Nanobody substitutions against malonate decarboxylase acyl carrier protein

The target was the acyl carrier protein of bacterial malonate decarboxylase. The site lay mostly across its beta strands and nearby loops, where leucines sat among charged and polar side chains. All structures and outcomes here were computed rather than measured, with changes in binding reflecting how a prediction rated each variant's interface.

Target sequence: METLRFRFDGRQALPAGEHHALVGVVASGNLEVLLERLPLDGAMEIHIVTAARGFGEIWQAVLGDFAARHPLRDLRISINDVGATPAVVSLRLSQALEALQESAP

Starting nanobody sequence: EVQLVESGGGLVQAGGSLRLSCAASGFTVSDYYMYWYRQAPGKQRVVVASISEDGTINYSNSVKGRFTISRDNAKNTVYLQMNSLKPEDTAVYYCARVGLDYGQFAYHWGQGTQVTVSS

Modelled complex:
Amino acid sequence: METLRFRFDGRQALPAGEHHALVGVVASGNLEVLLERLPLDGAMEIHIVTAARGFGEIWQAVLGDFAARHPLRDLRISINDVGATPAVVSLRLSQALEALQESAP
Amino acid sequence: EVQLVESGGGLVQAGGSLRLSCAASGFTVSDYYMYWYRQAPGKQRVVVASISEDGTINYSNSVKGRFTISRDNAKNTVYLQMNSLKPEDTAVYYCARVGLDYGQFAYHWGQGTQVTVSS
Repeated sequence: METLRFRFDGRQALPAGEHHALVGVVASGNLEVLLERLPLDGAMEIHIVTAARGFGEIWQAVLGDFAARHPLRDLRISINDVGATPAVVSLRLSQALEALQESAP
Repeated sequence: EVQLVESGGGLVQAGGSLRLSCAASGFTVSDYYMYWYRQAPGKQRVVVASISEDGTINYSNSVKGRFTISRDNAKNTVYLQMNSLKPEDTAVYYCARVGLDYGQFAYHWGQGTQVTVSS
């Protein structure tokens, strides 16, 4: 198991919605993603626990791309990864973001 | 069985202080993210303070400088010291645990404790 942490500056407020969202599954080639609205001084923090070691540069690239498209403030993303591909990671992040916003007024 | 039991709420005049307790059983509080949320009437539940496994603490801007989260690992209890209370702090306060249960993320909530701040 490897633990990674990333922090990005956010520019956009999260739309109103649920206080957290949990999507995905803990299965080989997949991941579970938890999103939380937290006071992080305008940052987006991403915390990863992964079964695969040595993929930090790939995580940086995938998450950097996500953060560039979604520069959200005061959001923590927690990832429990069991060997997901970059495409599956991106899919789960998008699903989680939609779930977090479902009850927006 | 995971249980969280909040206590210490009540009625207090503006400028007063309260100390909330969250007694935990079925797990060790230092192994998880622990949160204090509050929910005012007609509002969404929001985080006011958090303490992570490694002791990193965050506060919402509305309570920073007035509220202090802490934990006592020997008593397996998380506290919220609330000073300089204002009427807008009136809410039900909830303790929450977040982390991996059997390798999956899970939230556990307490029943909540009412805090009412009168002018």

In the starting model, the nanobody's CDR3 loop covered target Leu22, Leu34 and Asn80, its CDR1 reached target Glu36, His47 and Arg76, and its framework rested against target His19, Leu38 and Pro39. Numbering is sequential along each chain and follows no antibody scheme. Every substitution was in the nanobody, and each mutant was made from and compared with the baseline, the best design up to that point.

Phe105Asn replaced a CDR3 phenylalanine that lay against target Leu22, Glu32, Leu34, Ser78, Ile79 and Asn80 and made a backbone hydrogen bond to Glu32. The mutant was a poorer predicted binder. It could not be placed reliably on the target, so its contacts were unknown, but a small amide probably could not cover the surface that the ring had.

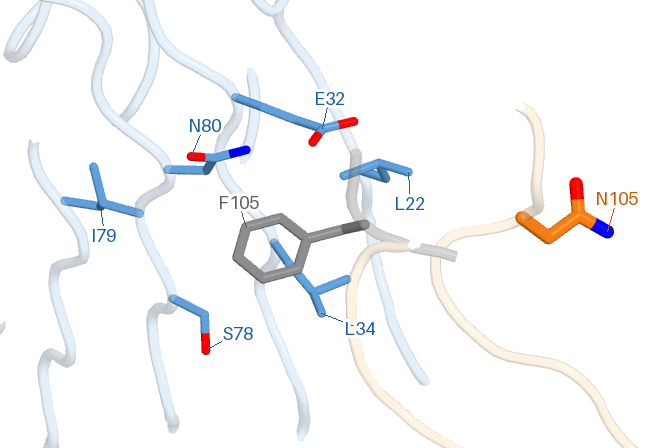
Phe105Asn overlaid on the earlier design's pose near target Leu22, Leu34 and Asn80, with the old side chain gray, the new one orange and target residues blue. Here and below, any dashes link polar atoms that lie close in one sampled model; the text follows the consensus of the predictions, so the two can differ.

Tyr107Lys changed a CDR3 tyrosine that touched target His20, Leu34 and Glu36 and hydrogen-bonded to that glutamate. Predicted binding was much weaker, and no dependable arrangement of the complex emerged. Although lysine could in principle pair with the glutamate, its charge may have been a poor match for the neighboring leucine.

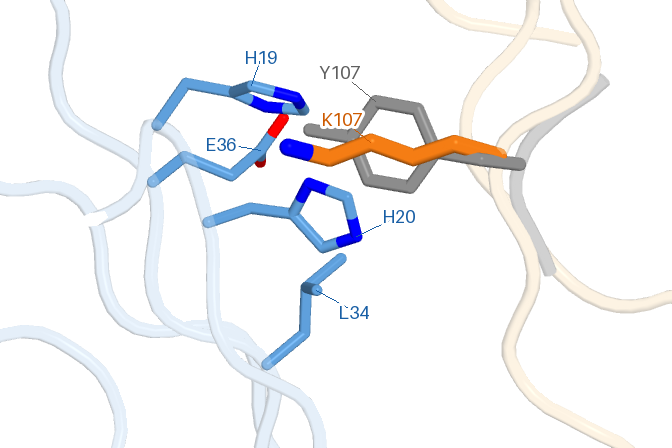
Tyr107Lys overlaid on the earlier pose, with target His19, His20, Leu34 and Glu36.

Phe105Leu put a branched hydrocarbon where the ring had spanned the patch around target Leu22 and Leu34. The result was a large predicted loss, with the binding geometry left uncertain. Hydrophobicity alone therefore seemed insufficient here, and the breadth and flatness of the ring probably mattered.

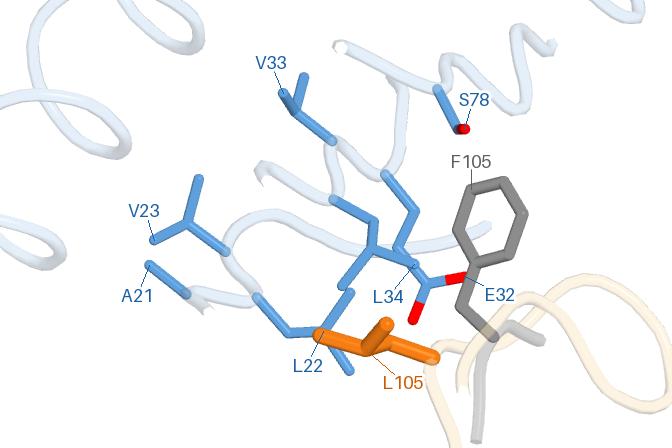
Phe105Leu overlaid on the earlier pose, near target Leu22, Glu32, Leu34 and Ser78.

Tyr107His placed a smaller, more polar ring at the tyrosine's contact with target His20, Leu34 and Glu36. This mutant was a far poorer predicted binder and had no trustworthy placement. Together with the lysine result, it suggested that the position needed nonpolar surface more than a possible partner for the glutamate.

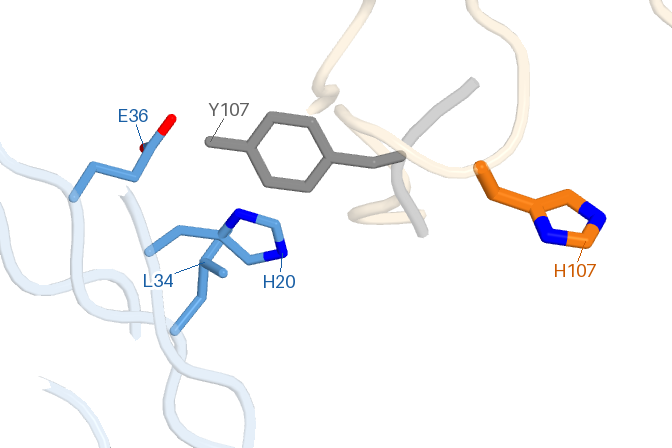
Tyr107His overlaid on the earlier pose, with target His20, Leu34 and Glu36.

Ser52Ile enlarged a CDR2 serine that had no consistent contact with the target. Predicted binding was stronger, and the mutant became the baseline. The isoleucine just grazed target Arg5, His47 and Arg76. It may have filled a little space beside these side chains without disturbing them, though such light contact only partly explained the gain.

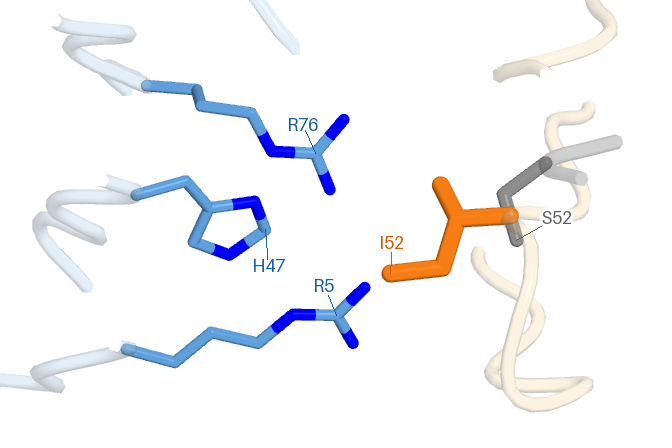
Ser52Ile with target Arg5, His47 and Arg76.

Leu100Asn exchanged a CDR3 leucine resting on target Asn80 for a polar residue of similar size. It gave a predicted loss, even though the new amide hydrogen-bonded to that same target residue. The bond probably did not repay the lost nonpolar packing and the cost of stripping water from the amide.

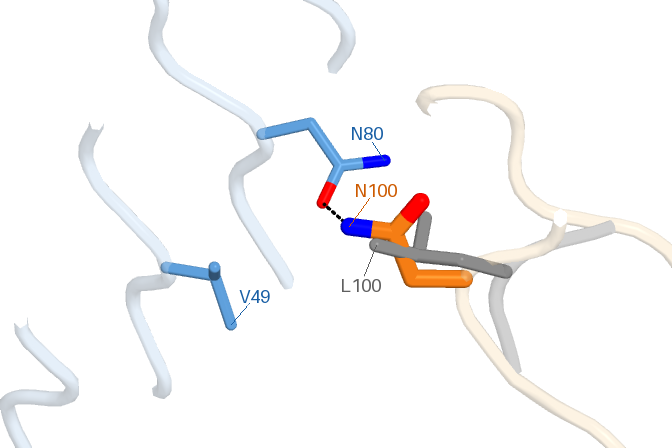
Leu100Asn with target Val49 and Asn80.

Ile52Pro replaced the isoleucine that brushed target Arg5, His47 and Arg76. Predicted binding fell sharply. The proline made no lasting target contact, and nanobody Asn58 took over from nanobody Ser60 in packing against target Pro39. Proline restricts the backbone and lacks an amide hydrogen, so it may have distorted CDR2.

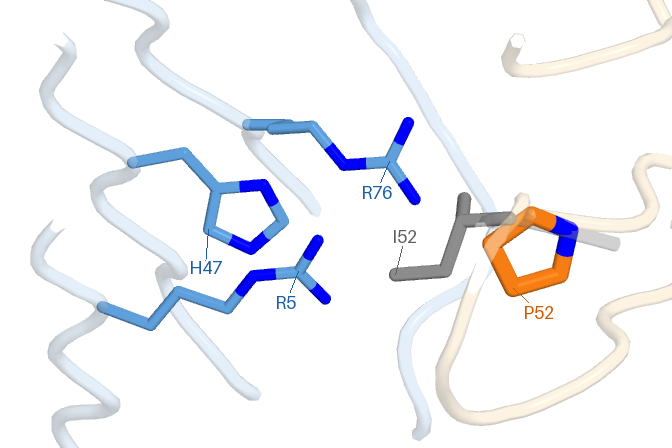
Ile52Pro with target Arg5, His47 and Arg76.

Gln104Arg + Phe105Pro altered adjacent CDR3 residues, the glutamine lying on target Val26 and the phenylalanine over target Leu22 and Leu34. The pair produced a large predicted loss, and the complex could not be modelled with confidence. Removal of the ring was a plausible cause, but this mutant did not separate the two substitutions.

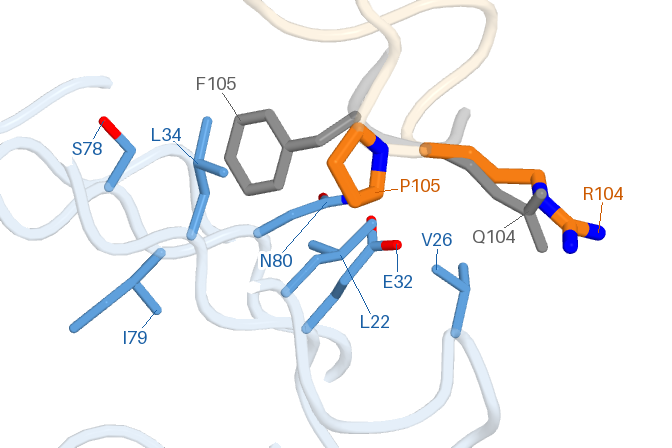
Gln104Arg + Phe105Pro overlaid on the earlier pose, near target Leu22, Val26, Leu34 and Asn80.

Ile57Thr made a CDR2 residue with no regular target contact smaller and more polar. Predicted binding was essentially unchanged, and the baseline kept its isoleucine. The threonine did not engage the target either, which probably explained why the exchange mattered so little.

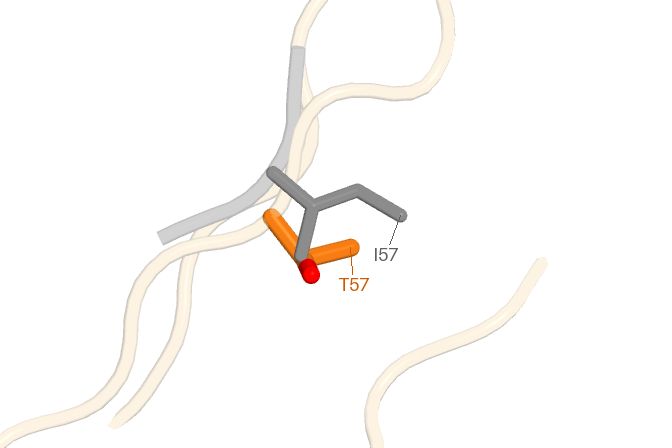
Ile57Thr, with no target residue close enough to be drawn.

Glu53Asp shortened a CDR2 side chain that formed a salt bridge with target Arg5. The mutant was a better predicted binder and became the baseline, carrying Ile52 with it. The aspartate kept the salt bridge, and nanobody Tyr33 gained a hydrogen bond to the same arginine. The shorter acid may have held the arginine where the tyrosine could also reach it.

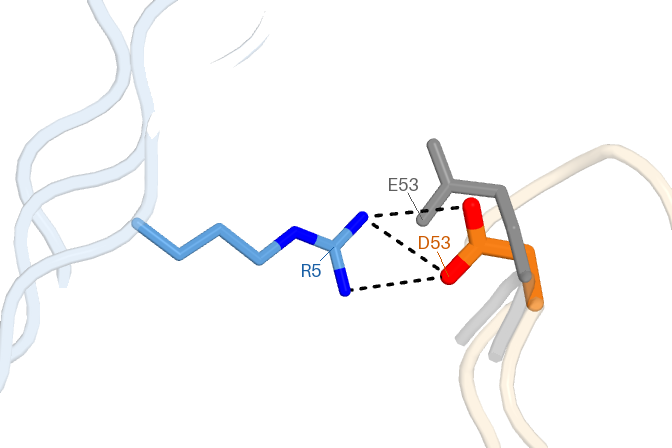
Glu53Asp with target Arg5.

Ile52Tyr + Asp54Glu enlarged both the isoleucine beside target Arg5, His47 and Arg76 and a CDR2 aspartate salt-bridged to that Arg5. Predicted binding was far weaker. The tyrosine leaned on target Arg5 and nanobody Asn58 met target Leu40, but the new glutamate had no stable partner. Nanobody Tyr33 lost its bond to target Arg5, and nanobody Tyr35 its packing on target Glu36. Either substitution could have upset the arrangement around the arginine.

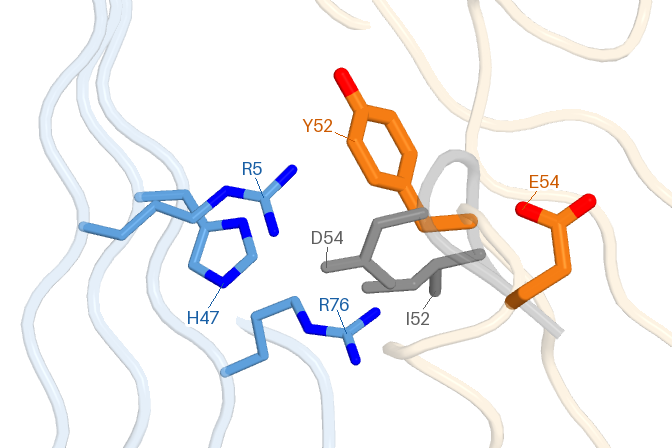
Ile52Tyr + Asp54Glu with target Arg5, His47 and Arg76.

Ile52Tyr + Val98Arg combined the same isoleucine replacement with a change at a CDR3 valine that lightly touched target Leu34 and Glu36. A large predicted loss followed, despite many new contacts. The tyrosine hydrogen-bonded to target Glu45 and Arg76 and lay against target His47. The arginine packed against target Leu34, paired with Glu36 and hydrogen-bonded to Ser78, but came close to the like charge of target Arg76.

Elsewhere in that mutant, nanobody Tyr102 reached target Met1, Val26 and the Asp81 backbone. Nanobody Tyr33 lost its bond to target Arg5, while nanobody Tyr35 and Leu100 stopped packing against target Glu36 and Asn80, respectively. Crowding or charge repulsion may have outweighed the additions, though neither substitution could be blamed alone.

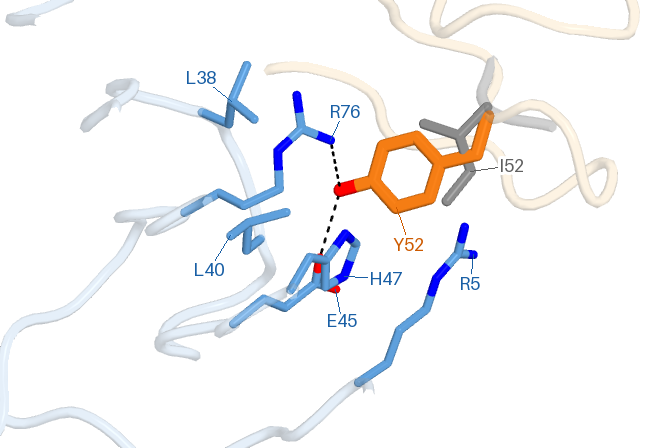
Ile52Tyr with target Arg5, Glu45, His47 and Arg76 among the residues drawn.

Asn58Ser + Tyr107Leu changed a CDR2 asparagine that skimmed target Pro39, Leu40 and Asp41, along with the tyrosine on target His20, Leu34 and Glu36. This brought a predicted gain, and both substitutions entered the baseline. The serine stayed in light contact with target Pro39 and Leu40. The leucine kept the packing on target His20 and Leu34 without the bond to Glu36. That fitted a preference for nonpolar contact at position 107, although the share due to each substitution was unknown.

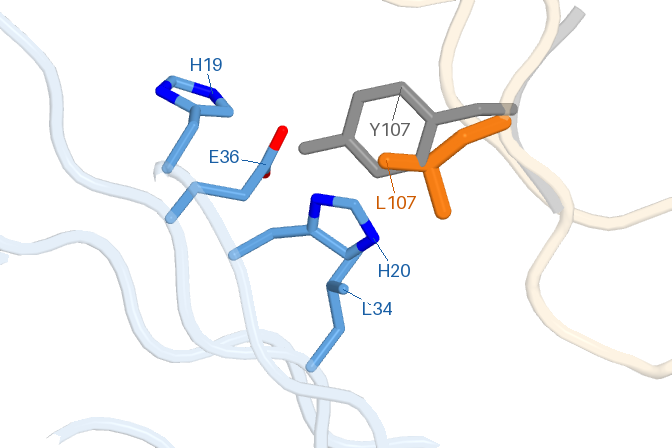
Tyr107Leu with target His19, His20, Leu34 and Glu36.

Gly103Ser added a side chain to a CDR3 glycine that made a backbone hydrogen bond to target Asn80. The mutant was a much poorer predicted binder. The bond persisted, so the contacts did not explain the result. The loop may have needed a backbone conformation that glycine adopts more easily.

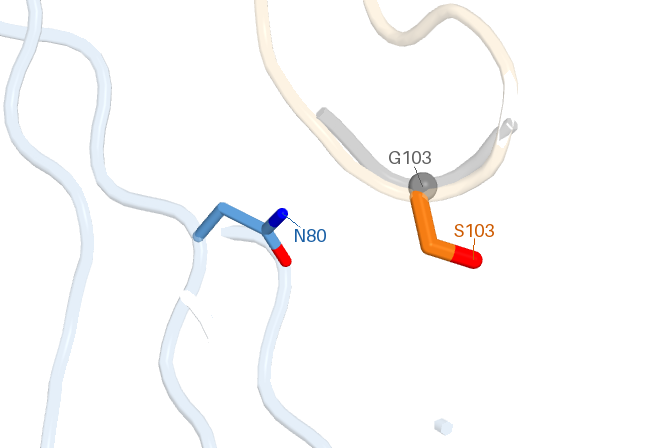
Gly103Ser with target Asn80.

Phe105Ser left a short hydroxyl side chain in place of the ring among target Leu22, Leu34 and Asn80. Predicted binding weakened greatly, and the nanobody's position on the target was unresolved. Serine presumably left most of the patch uncovered.

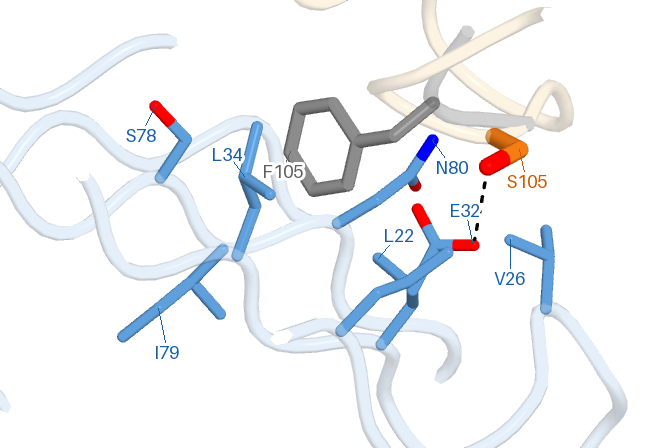
Phe105Ser near target Leu22, Glu32, Leu34 and Asn80.

Ile52Glu introduced a negative charge where the isoleucine had made glancing contact with target Arg5, His47 and Arg76. The predicted loss was large. The glutamate formed salt bridges with both arginines but sat near target Glu45. Nanobody Asp53 lost its salt bridge to target Arg5, nanobody Tyr35 its hydrogen bond to target Arg76, and nanobody Tyr33 its packing on target His47. The new acid seemed to compete for arginines that already had partners, while adding repulsion.

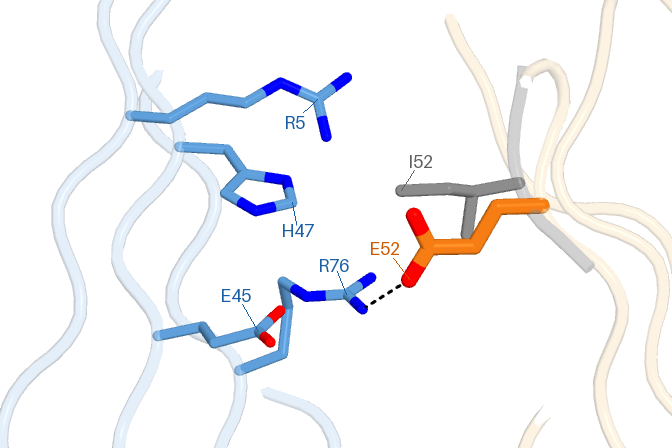
Ile52Glu with target Arg5, Glu45, His47 and Arg76.

Phe105Pro, this time alone, replaced the residue that covered target Leu22 and Leu34 and made the backbone bond to target Glu32. It was a far poorer predicted binder, with no reliable model of its contacts. Proline has neither an aromatic ring nor a backbone amide hydrogen, so both packing and hydrogen bonding may have suffered.

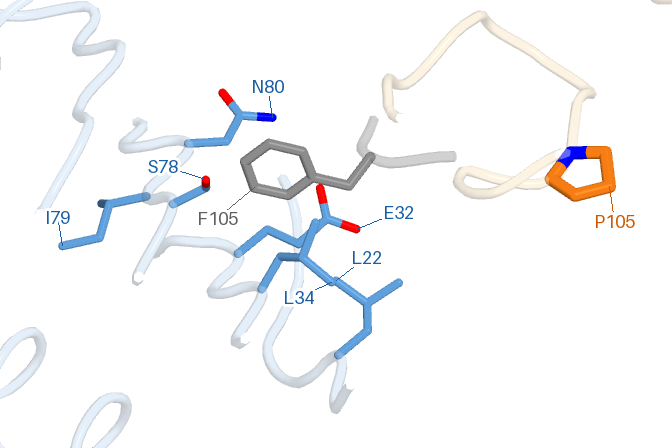
Phe105Pro overlaid on the earlier pose, near target Leu22, Glu32, Leu34 and Asn80.

The best design overall was Ser52Ile + Glu53Asp + Asn58Ser + Tyr107Leu. Its predicted binding was much stronger than that of the starting nanobody, and its interface was modelled with moderate confidence.

Final nanobody sequence: EVQLVESGGGLVQAGGSLRLSCAASGFTVSDYYMYWYRQAPGKQRVVVASIIDDGTISYSNSVKGRFTISRDNAKNTVYLQMNSLKPEDTAVYYCARVGLDYGQFALHWGQGTQVTVSS

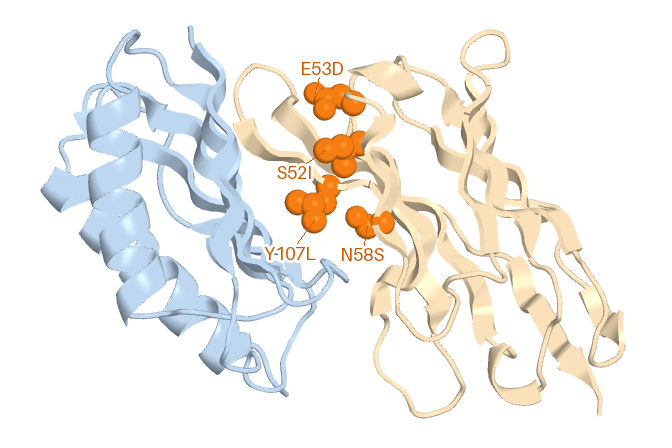
The whole final complex, with the target pale blue, the nanobody pale orange and the side chains that differ from the start as orange spheres.

In CDR3, the predictions favored phenylalanine at nanobody position 105, spread over target Leu22, Leu34 and their neighbors, where asparagine, leucine, serine and proline all fared worse. They also favored glycine at 103, leucine at 100 against target Asn80, and a largely nonpolar side chain at 107 against target His20 and Leu34. Tyrosine served there, as did leucine in the company of nanobody Ser58, whereas lysine and histidine did not.

Around target Arg5, the predictions favored short acids at nanobody positions 53 and 54, with a medium-sized hydrophobic residue, isoleucine, at 52. Nanobody Tyr33 and Tyr35, which were never varied, between them hydrogen-bonded to target Arg5, His47, Glu36 and Arg76. The framework added packing on target His19, Leu38 and Pro39, and a salt bridge from its Lys64 to target Asp41. The changes to avoid were loss of the ring at 105, proline or glutamate at 52, and the bulkier combinations containing Tyr52. New polar contacts gave no predicted benefit when they came at the expense of existing packing and pairing.